Scientist: How does an antibody grip a helical surface where greasy side chains lie among charged ones? It has to cover the first kind without stranding the second. Our target is a helix-turn-helix domain-containing protein from Roseobacteraceae.

Target: MLLPSTDVQINREKHAKIKYLLDLAGSSFSDLASSLALSPSTISSVSLGRSRSRRVEKAISERIGVPESELWPERMADKSEDAA

Starting antibody Fv: VH: QVQLQESGPGLVKPSETLSLTCTVSGGSITSRRYGWGWIRQPPGKGLEWIGSIHHGGRTVYNPSLKSRVTISVDTSKNQFSLKMNSMTAADTAVYYCAREPITISSGGTPRLLLYFDYWGQGTLVTVSS VL: QSALTQPPSVSGAPGQRVAISCTGSSALIGPYNSVHWYQQLPRTAPKLLIYGSTNRPSGVPDRFSGSQSGTSASLVITGLQPEDEADYFCQSLNPLDLDIVFGTGTKVTVL

Predicted complex (target, then binder):
């Protein structure tokens, strides 16, 4: 059975990095889920790239201190803006 | 107060493996609040981060050195260690161990802060035949 | 590997103000990064001087201050004293890869 897109399969390395950075920050998918009133599986699905949520992506970005543009470069409306 | 002391050989032959140990006193090496790092400085040159070990035995390494570096912890001795394979003359440097607080800044956008607050005295490692 | 660039040297007379810049890519100095500073006196280990871009650890004189704007950070020494003659290094973190990067270093000379 053919998967619909390749972006699902490239996220495992980034997913592991997000989990590691959350752990260093004293947090977890469960902590983010609680603060957002969502399930941990919803947070995990966004981290893996299986689903998209601006709200979850922003929360991950802010909690681990990595810009959304670095974590999800394909999803930003602006193509990478030049630093002025 | 936490003190760190490097120990190991001062002379290593080319192609051999460097093995250094850092002994931590005045604090526990197992705390989730701290990582433990190795930094080196060739004589007359700048600082180069080698790698760090964090809670749970997780390691991160300088990409340029990653293929030949291993950092480990011995909790029973309150020590952490550096092994660096395939030493060359370019690896001659003072090697420092350091404590790495793990904090999140407050105010505005949270930021992960990784820096080195306590350093050992350093140990010179010379690579020579 | 990413780089943090500092001027090789700066100098000032006792009592003067000197500033040391630290510049890098937006991945190293930006809204999600902080810059840390170290003082290294001759033949000694580096000592933490500033962390989180602006914070002084206990025991660091208030004549040392740090700031960050855009892709640049700055260490300012006011009231320069002879004992401030040292090498100064900035340091940041590439947060996605946890890659720790030191600046190229600045020698401060007190005239």
């Amino acid at each position: 059975m053919l998967l619909p897109s390749t972006d699902v399969q490239i996220n495992r390395e980034k997913h592991a990095k997000i989990k590691y950075l959350l752990d260093l920050a004293g947090s977890s998918f469960s902590d983010l889920a609680s603060s957002l009133a969502l399930s941990p599986s919803t947070i995990s699905s966004v981290s893996l790239g299986r689903s998209r949520s601006r709200r979850v992506e922003k929360a991950i970005s802010e909690r681990i201190g990595v810009p959304e543009s670095e974590l999800w470069p394909e999803r930003m409306a602006d193509k990478s803006e030049d630093a002025a | 107060q936490v003190q760190l002391q490097e120990s190991g050989p001062g002379l290593v032959k080319p192609s051999e493996t460097l093995s250094l140990t850092c002994t931590v006193s005045g604090g526990s090496i197992t705390s989730r609040r701290y990582g433990w790092g190795w930094i080196r400085q060739p004589p007359g040159k700048g600082l180069e981060w080698i790698g760090s070990i964090h809670h749970g035995g997780r390691t991160v390494y300088n990409p340029s050195l990653k293929s030949r570096v291993t950092i480990s912890v011995d909790t029973s001795k309150n020590q952490f260690s550096l092994k660096m394979n395939s030493m060359t003359a370019a690896d001659t440097a003072v090697y420092y161990c350091a404590r790495e607080p793990i904090t999140i800044s407050s105010g505005g956008t949270p930021r992960l802060l990784l820096y080195f607050d306590y350093w050992g005295q350093g140990t010179l490692v010379t690579v020579s035949s | 590997q990413s780089a943090l660039t500092q001027p090789p040297s700066v100098s000032g007379a006792p009592g003067q103000r000197v500033a040391i810049s630290c510049t890098g890519s937006s991945a190293l100095i930006g809204p999600y990064n902080s810059v840390h500073w170290y003082q290294q006196l001759p033949r000694t280990a580096p000592k933490l001087l500033i962390y989180g871009s602006t914070n002084r650890p206990s025991g660091v004189p208030d004549r040392f201050s740090g700031s960050q704007s855009g892709t640049s950070a700055s260490l300012v020494i006011t009231g320069l004293q002879p004992e401030d003659e040292a090498d100064y290094f900035c340091q940041s973190l590439n947060p996605l890869d946890l890659d720790i990067v030191f600046g190229t270093g600045t020698k401060v000379t007190v005239l």

Colleague: The structures and outcomes here are all computed, with no experiment behind them. Numbering runs sequentially along each chain, and antibody residues are called heavy or light. Initially, the heavy chain meets target Tyr20, Asp23, Leu24 and Ala25, while the light chain spans target Lys17, Leu21 and the Gly65–Pro67 loop.

Scientist: Heavy Arg58 pairs with target Asp23, heavy Thr59 grazes target Tyr20, and light Leu98 rests on target Tyr20, Leu21 and Leu24. I claim heavy R58K and T59I with light L98Y improve predicted binding. Agree?

Colleague: Disagree; it's predicted to bind worse. No reliable pose emerges, so I can't single out a replacement.

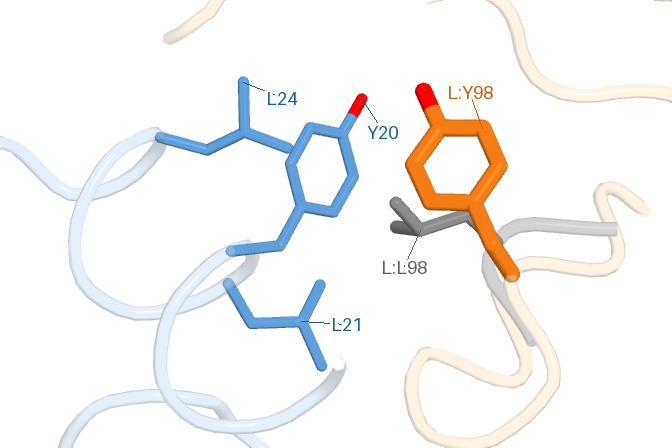
Light L98Y near target Tyr20, Leu21 and Leu24, with the old side chain gray, the new one orange and target residues blue. In every panel, a dashed line is a polar contact in that particular model; only those that persist from model to model count as bonds in the text.

Scientist: Heavy Ile104 touches target Ala25, heavy Leu112 covers target Leu24, and light Asp97 pairs with target Lys17. With heavy I104L and L112H plus light D97Y, is modelled binding stronger or weaker?

Colleague: Weaker, with uncertain placement. Losing a salt bridge and putting polar histidine against leucine could each cost something.

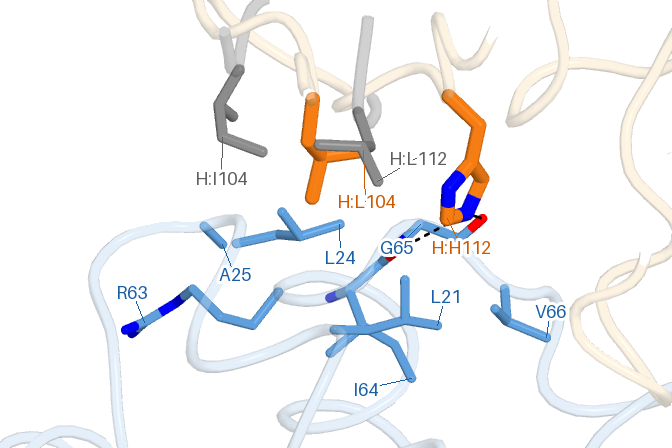
Heavy L112H and I104L near target Leu24 and Ala25.

Scientist: Heavy Arg58 and Val60 both lie against target Tyr20, and light Pro95 against target Val66. What would you anticipate from heavy R58P and V60T with light P95L?

Colleague: A predicted decline, without a trustworthy pose. Proline can't replace arginine's charge, though that is only one suspect.

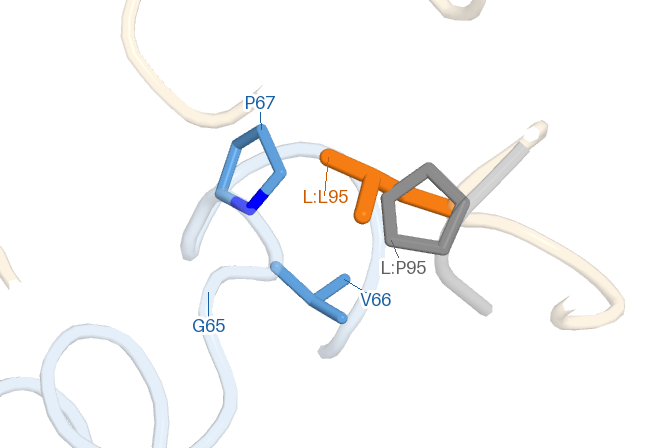
Light P95L, overlaid on the earlier pose, near target Val66.

Scientist: In light CDR3, Asn94 makes no steady contact, Leu96 skims target Lys17, Leu21, Val66, Glu70 and Leu71, and Asp97 pairs with Lys17. Suppose I claim light N94P, L96Y and D97E beat the running best?

Colleague: Agreed, it's predicted to bind better, and all three carry forward. Light Tyr96 packs against all five residues and makes a backbone hydrogen bond with target Lys17. Light Glu97 keeps the salt bridge, while light Leu98 lets go of target Tyr20 and Leu24. The ring plausibly fills space that leucine left open, but the replacements share the credit.

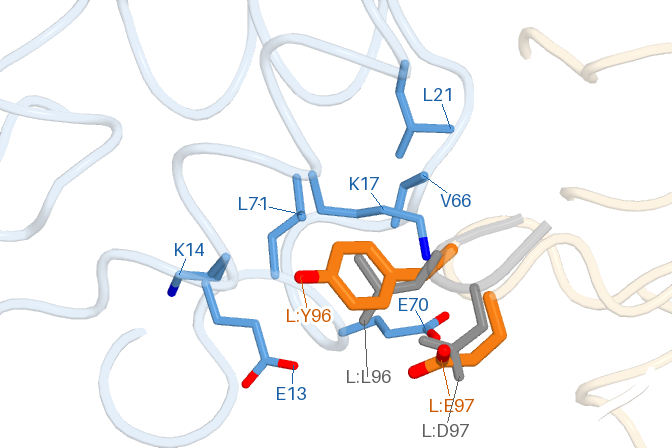
Light L96Y and D97E near target Lys17, Leu21, Val66, Glu70 and Leu71.

Scientist: Heavy Ile104, in CDR3, now touches target Ala25 and Ile64. Stronger or weaker with heavy I104V alone?

Colleague: Stronger, by prediction, so valine stays. It keeps Ala25 and gives up Ile64. Perhaps the shorter branch seats more comfortably, but the contacts don't explain the gain.

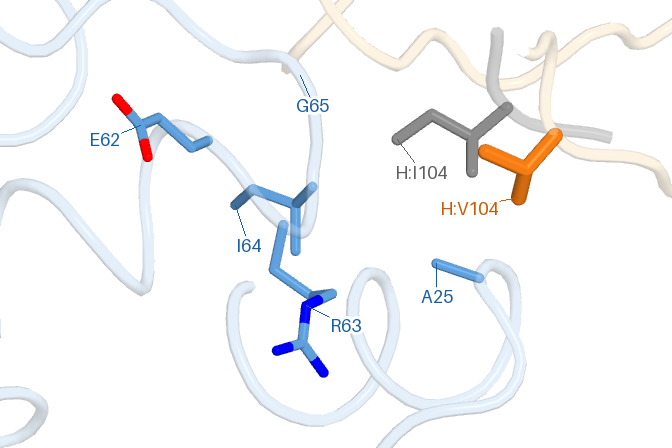
Heavy I104V near target Ala25 and Ile64.

Scientist: Heavy Val104 sits on target Ala25, light Pro95 on target Val66, and light Tyr96 between target Lys17 and Leu71. What do you expect from heavy V104F with light P95R and Y96L?

Colleague: A steep predicted decline. Heavy Phe104 reaches target Ile64, and light Arg95 forms a salt bridge with target Glu70. But light Leu96 lacks the ring's hydrogen bond and its packing on target Leu21 and Val66, and heavy His55 loses a hydrogen bond to target Asp23. The new contacts apparently can't compensate.

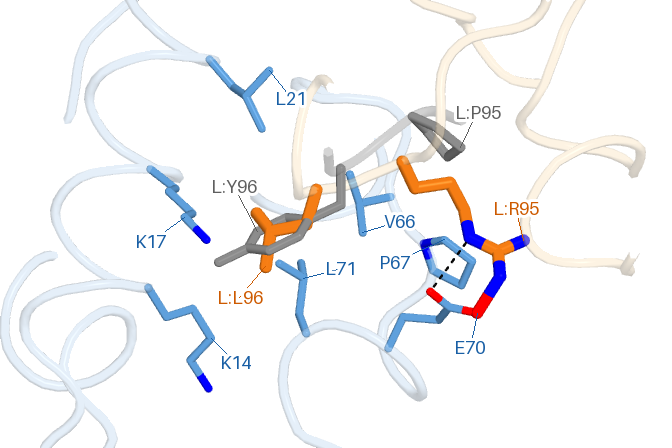
Light Y96L and P95R near target Lys17, Val66, Glu70 and Leu71.

Scientist: Take light P95G alone, replacing the proline on target Val66. I say it binds better. Agree?

Colleague: Disagree; it's predicted to bind far worse. Glycine hardly reaches Val66. Proline probably supplies both a nonpolar surface and a stiff backbone that positions its neighbours.

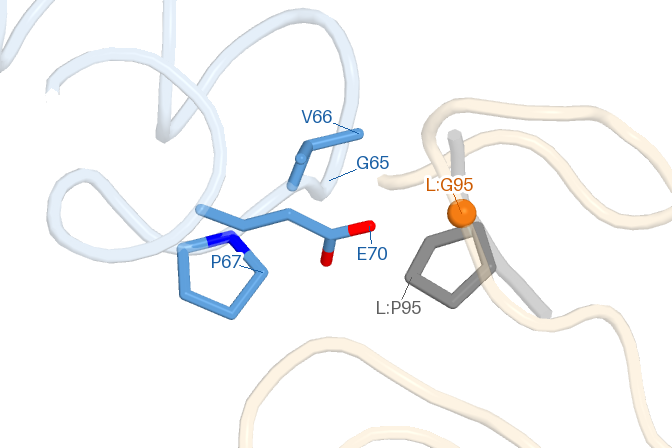
Light P95G near target Val66 and Pro67.

Scientist: Heavy Arg58 pairs with target Asp23, light Glu97 with target Lys17, and light Leu98 touches target Leu21. Would heavy R58Y with light E97W and L98I be stronger or weaker?

Colleague: Much weaker in the prediction, and the antibody shifts. Heavy Tyr58 lies on target Ala16, Lys17 and Tyr20, light Trp97 on Lys17, and light Ile98 on Tyr20. Both salt bridges go, as does some packing on target Leu24 and Ala25. Those charge pairs may have held the antibody in register.

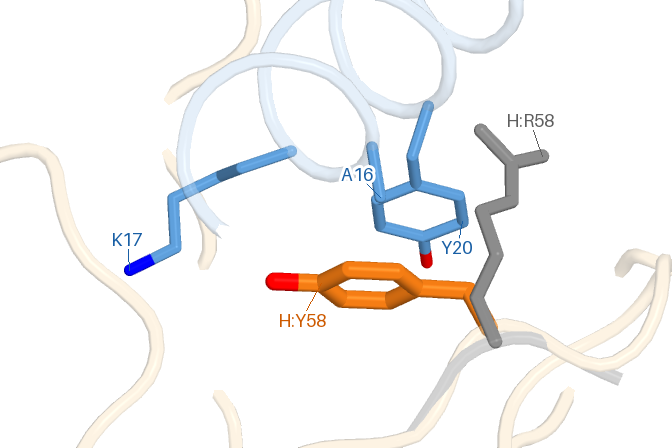
Heavy R58Y near target Ala16, Lys17 and Tyr20, with the old binder overlaid on the new pose.

Scientist: Heavy His54 hydrogen-bonds to target Tyr20, heavy Val60 packs against it, and light Tyr32 covers the target's Gly65–Pro67 loop. What about heavy H54Y and V60A with light Y32W?

Colleague: A predicted decline. Light Trp32 still covers the loop, but heavy Tyr54 touches target Tyr20 and Leu24 without the hydrogen bond, and heavy Ala60 falls short. A looser hold on Tyr20 is a plausible cause.

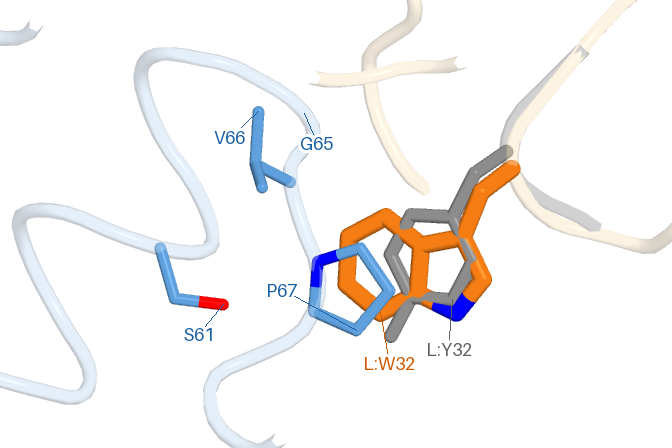
Light Y32W near target Gly65, Val66 and Pro67.

Scientist: Heavy Leu112 covers target Leu24 and Ala25, light Tyr32 the target loop, and light Leu98 target Leu21. My claim is that heavy L112S with light Y32F and L98F binds better.

Colleague: I disagree; predicted binding is far worse, with no dependable pose. Serine may leave the greasy patch uncovered, though either phenylalanine could contribute.

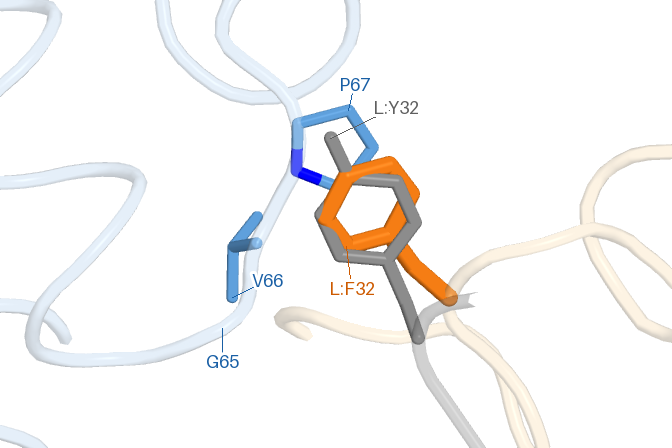
Light Y32F near target Gly65, Val66 and Pro67.

Scientist: From those same contacts of heavy Leu112 and light Tyr32, plus light Pro95 on target Val66, try heavy L112I with light Y32W and P95E. Stronger or weaker?

Colleague: Far weaker, as modelled, and the placement is unresolved. Glutamate removes proline's rigidity and might repel target Glu70, but nothing isolates it.

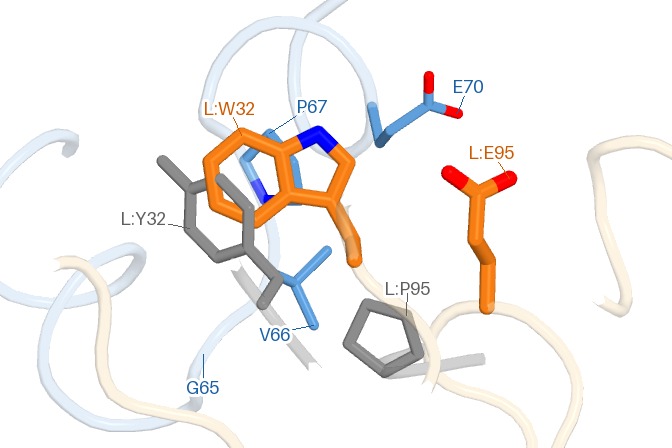
Light Y32W and P95E near target Val66, Pro67 and Glu70.

Scientist: Heavy Val60 touches target Tyr20, while light Pro95 and Tyr96 share target Val66. What would you anticipate from heavy V60A with light P95H and Y96S?

Colleague: A large predicted decline. Heavy Ala60 only brushes Tyr20, light His95 lies on target Pro67 and Glu70, and light Ser96 hydrogen-bonds to Glu70. That bond seems a poor trade for the ring's broad packing.

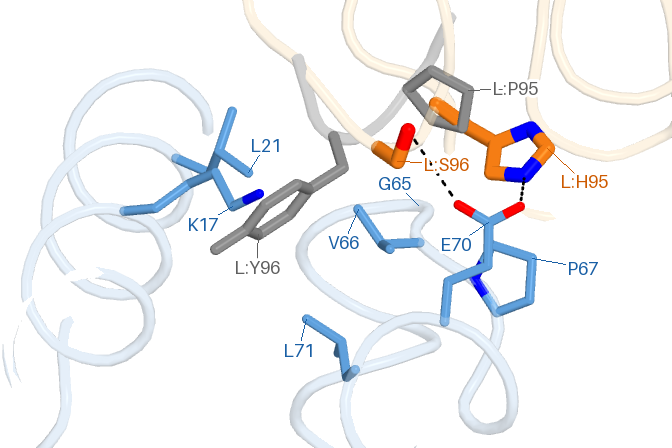
Light Y96S and P95H near target Lys17, Leu21, Val66 and Glu70.

Scientist: With heavy Leu112 on target Leu24, and light Tyr32 and Pro95 on target Val66, I claim heavy L112Q plus light Y32V and P95Q is better. Agree?

Colleague: Disagree; it's predicted to bind much worse, and no convincing pose appears. Two polar amides and a lost ring probably suit these nonpolar surfaces poorly.

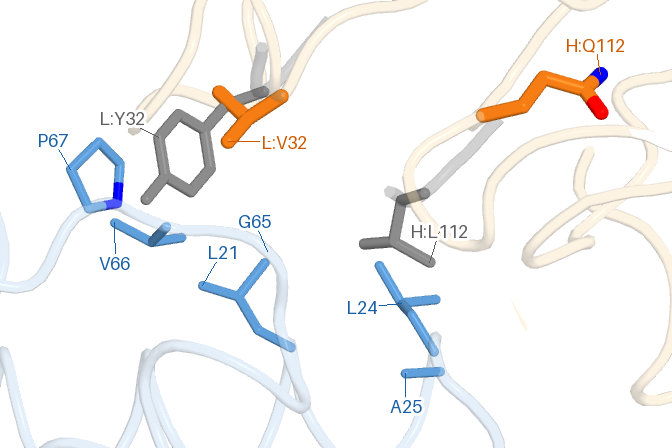
Light Y32V and heavy L112Q, overlaid on the earlier pose, near target Leu24 and Val66.

Scientist: Heavy Arg111, light Thr54 and light Ile100 have no steady target contact. Stronger or weaker with heavy R111Q plus light T54S and I100S?

Colleague: Stronger, in the prediction, and all three are kept. The new residues make no steady contact either, so any effect is presumably indirect, perhaps through loop shape or charge.

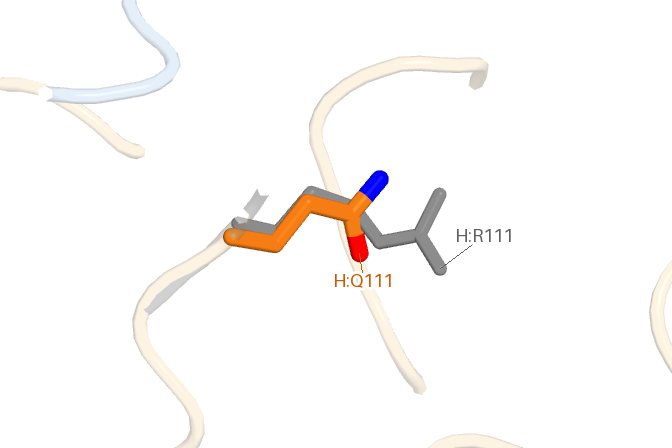
Heavy R111Q, with no target residue close enough to draw.

Scientist: Heavy Thr59, in CDR2, now has no lasting contact. What would you expect from heavy T59M?

Colleague: Essentially no predicted change, so threonine remains. Methionine just grazes target Tyr20, and heavy His55 gains contact with target Asp23, apparently too little to matter.

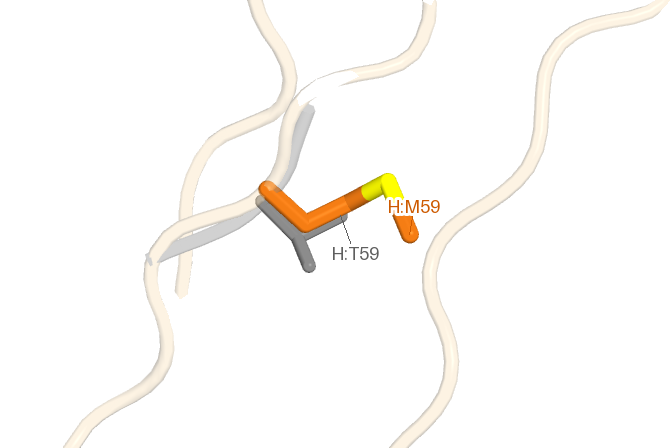
Heavy T59M, with no target residue close enough to draw.

Scientist: Which design comes out best overall?

Colleague: The one with heavy I104V and R111Q and light T54S, N94P, L96Y, D97E and I100S. It has a confidently modelled interface and is predicted to bind far better than the start.

Final design: VH: QVQLQESGPGLVKPSETLSLTCTVSGGSITSRRYGWGWIRQPPGKGLEWIGSIHHGGRTVYNPSLKSRVTISVDTSKNQFSLKMNSMTAADTAVYYCAREPITVSSGGTPQLLLYFDYWGQGTLVTVSS VL: QSALTQPPSVSGAPGQRVAISCTGSSALIGPYNSVHWYQQLPRTAPKLLIYGSSNRPSGVPDRFSGSQSGTSASLVITGLQPEDEADYFCQSLPPYELDSVFGTGTKVTVL

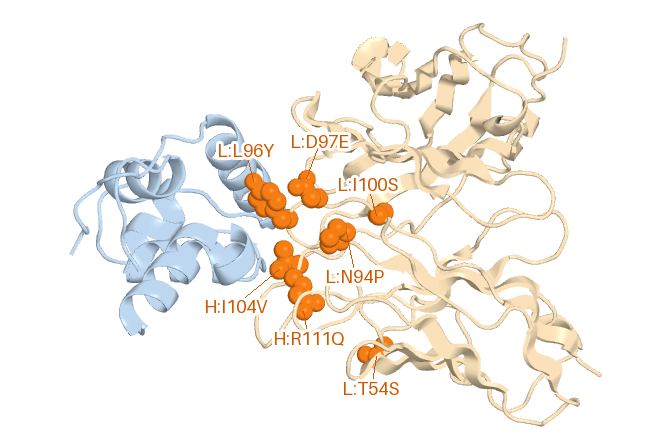
The final complex, with the target pale blue, the binder pale orange and side chains that differ from the start as orange spheres.

Scientist: So what does this target want?

Colleague: The predictions favor nonpolar cover flanked by charge pairs. Target Leu24 and Ala25 take aliphatic side chains at heavy 102, 104 and 112, with valine preferred over isoleucine at 104. Target Tyr20 takes a hydrogen bond from heavy His54 and packing from heavy Val60. Heavy Arg32 and Arg58 answer target Asp23, and an acid at light 97 answers target Lys17.

Light Tyr32 and Pro95 cover the target's Val66 loop, light Tyr96 bridges from there to target Lys17 and Leu21, and light Leu98 adds packing on Leu21. The predictions argue most directly against glycine at light 95. Less certainly, since those replacements came in groups, they discourage shrinking light Tyr96, making heavy 112 polar, or trading the salt bridges for aromatic bulk.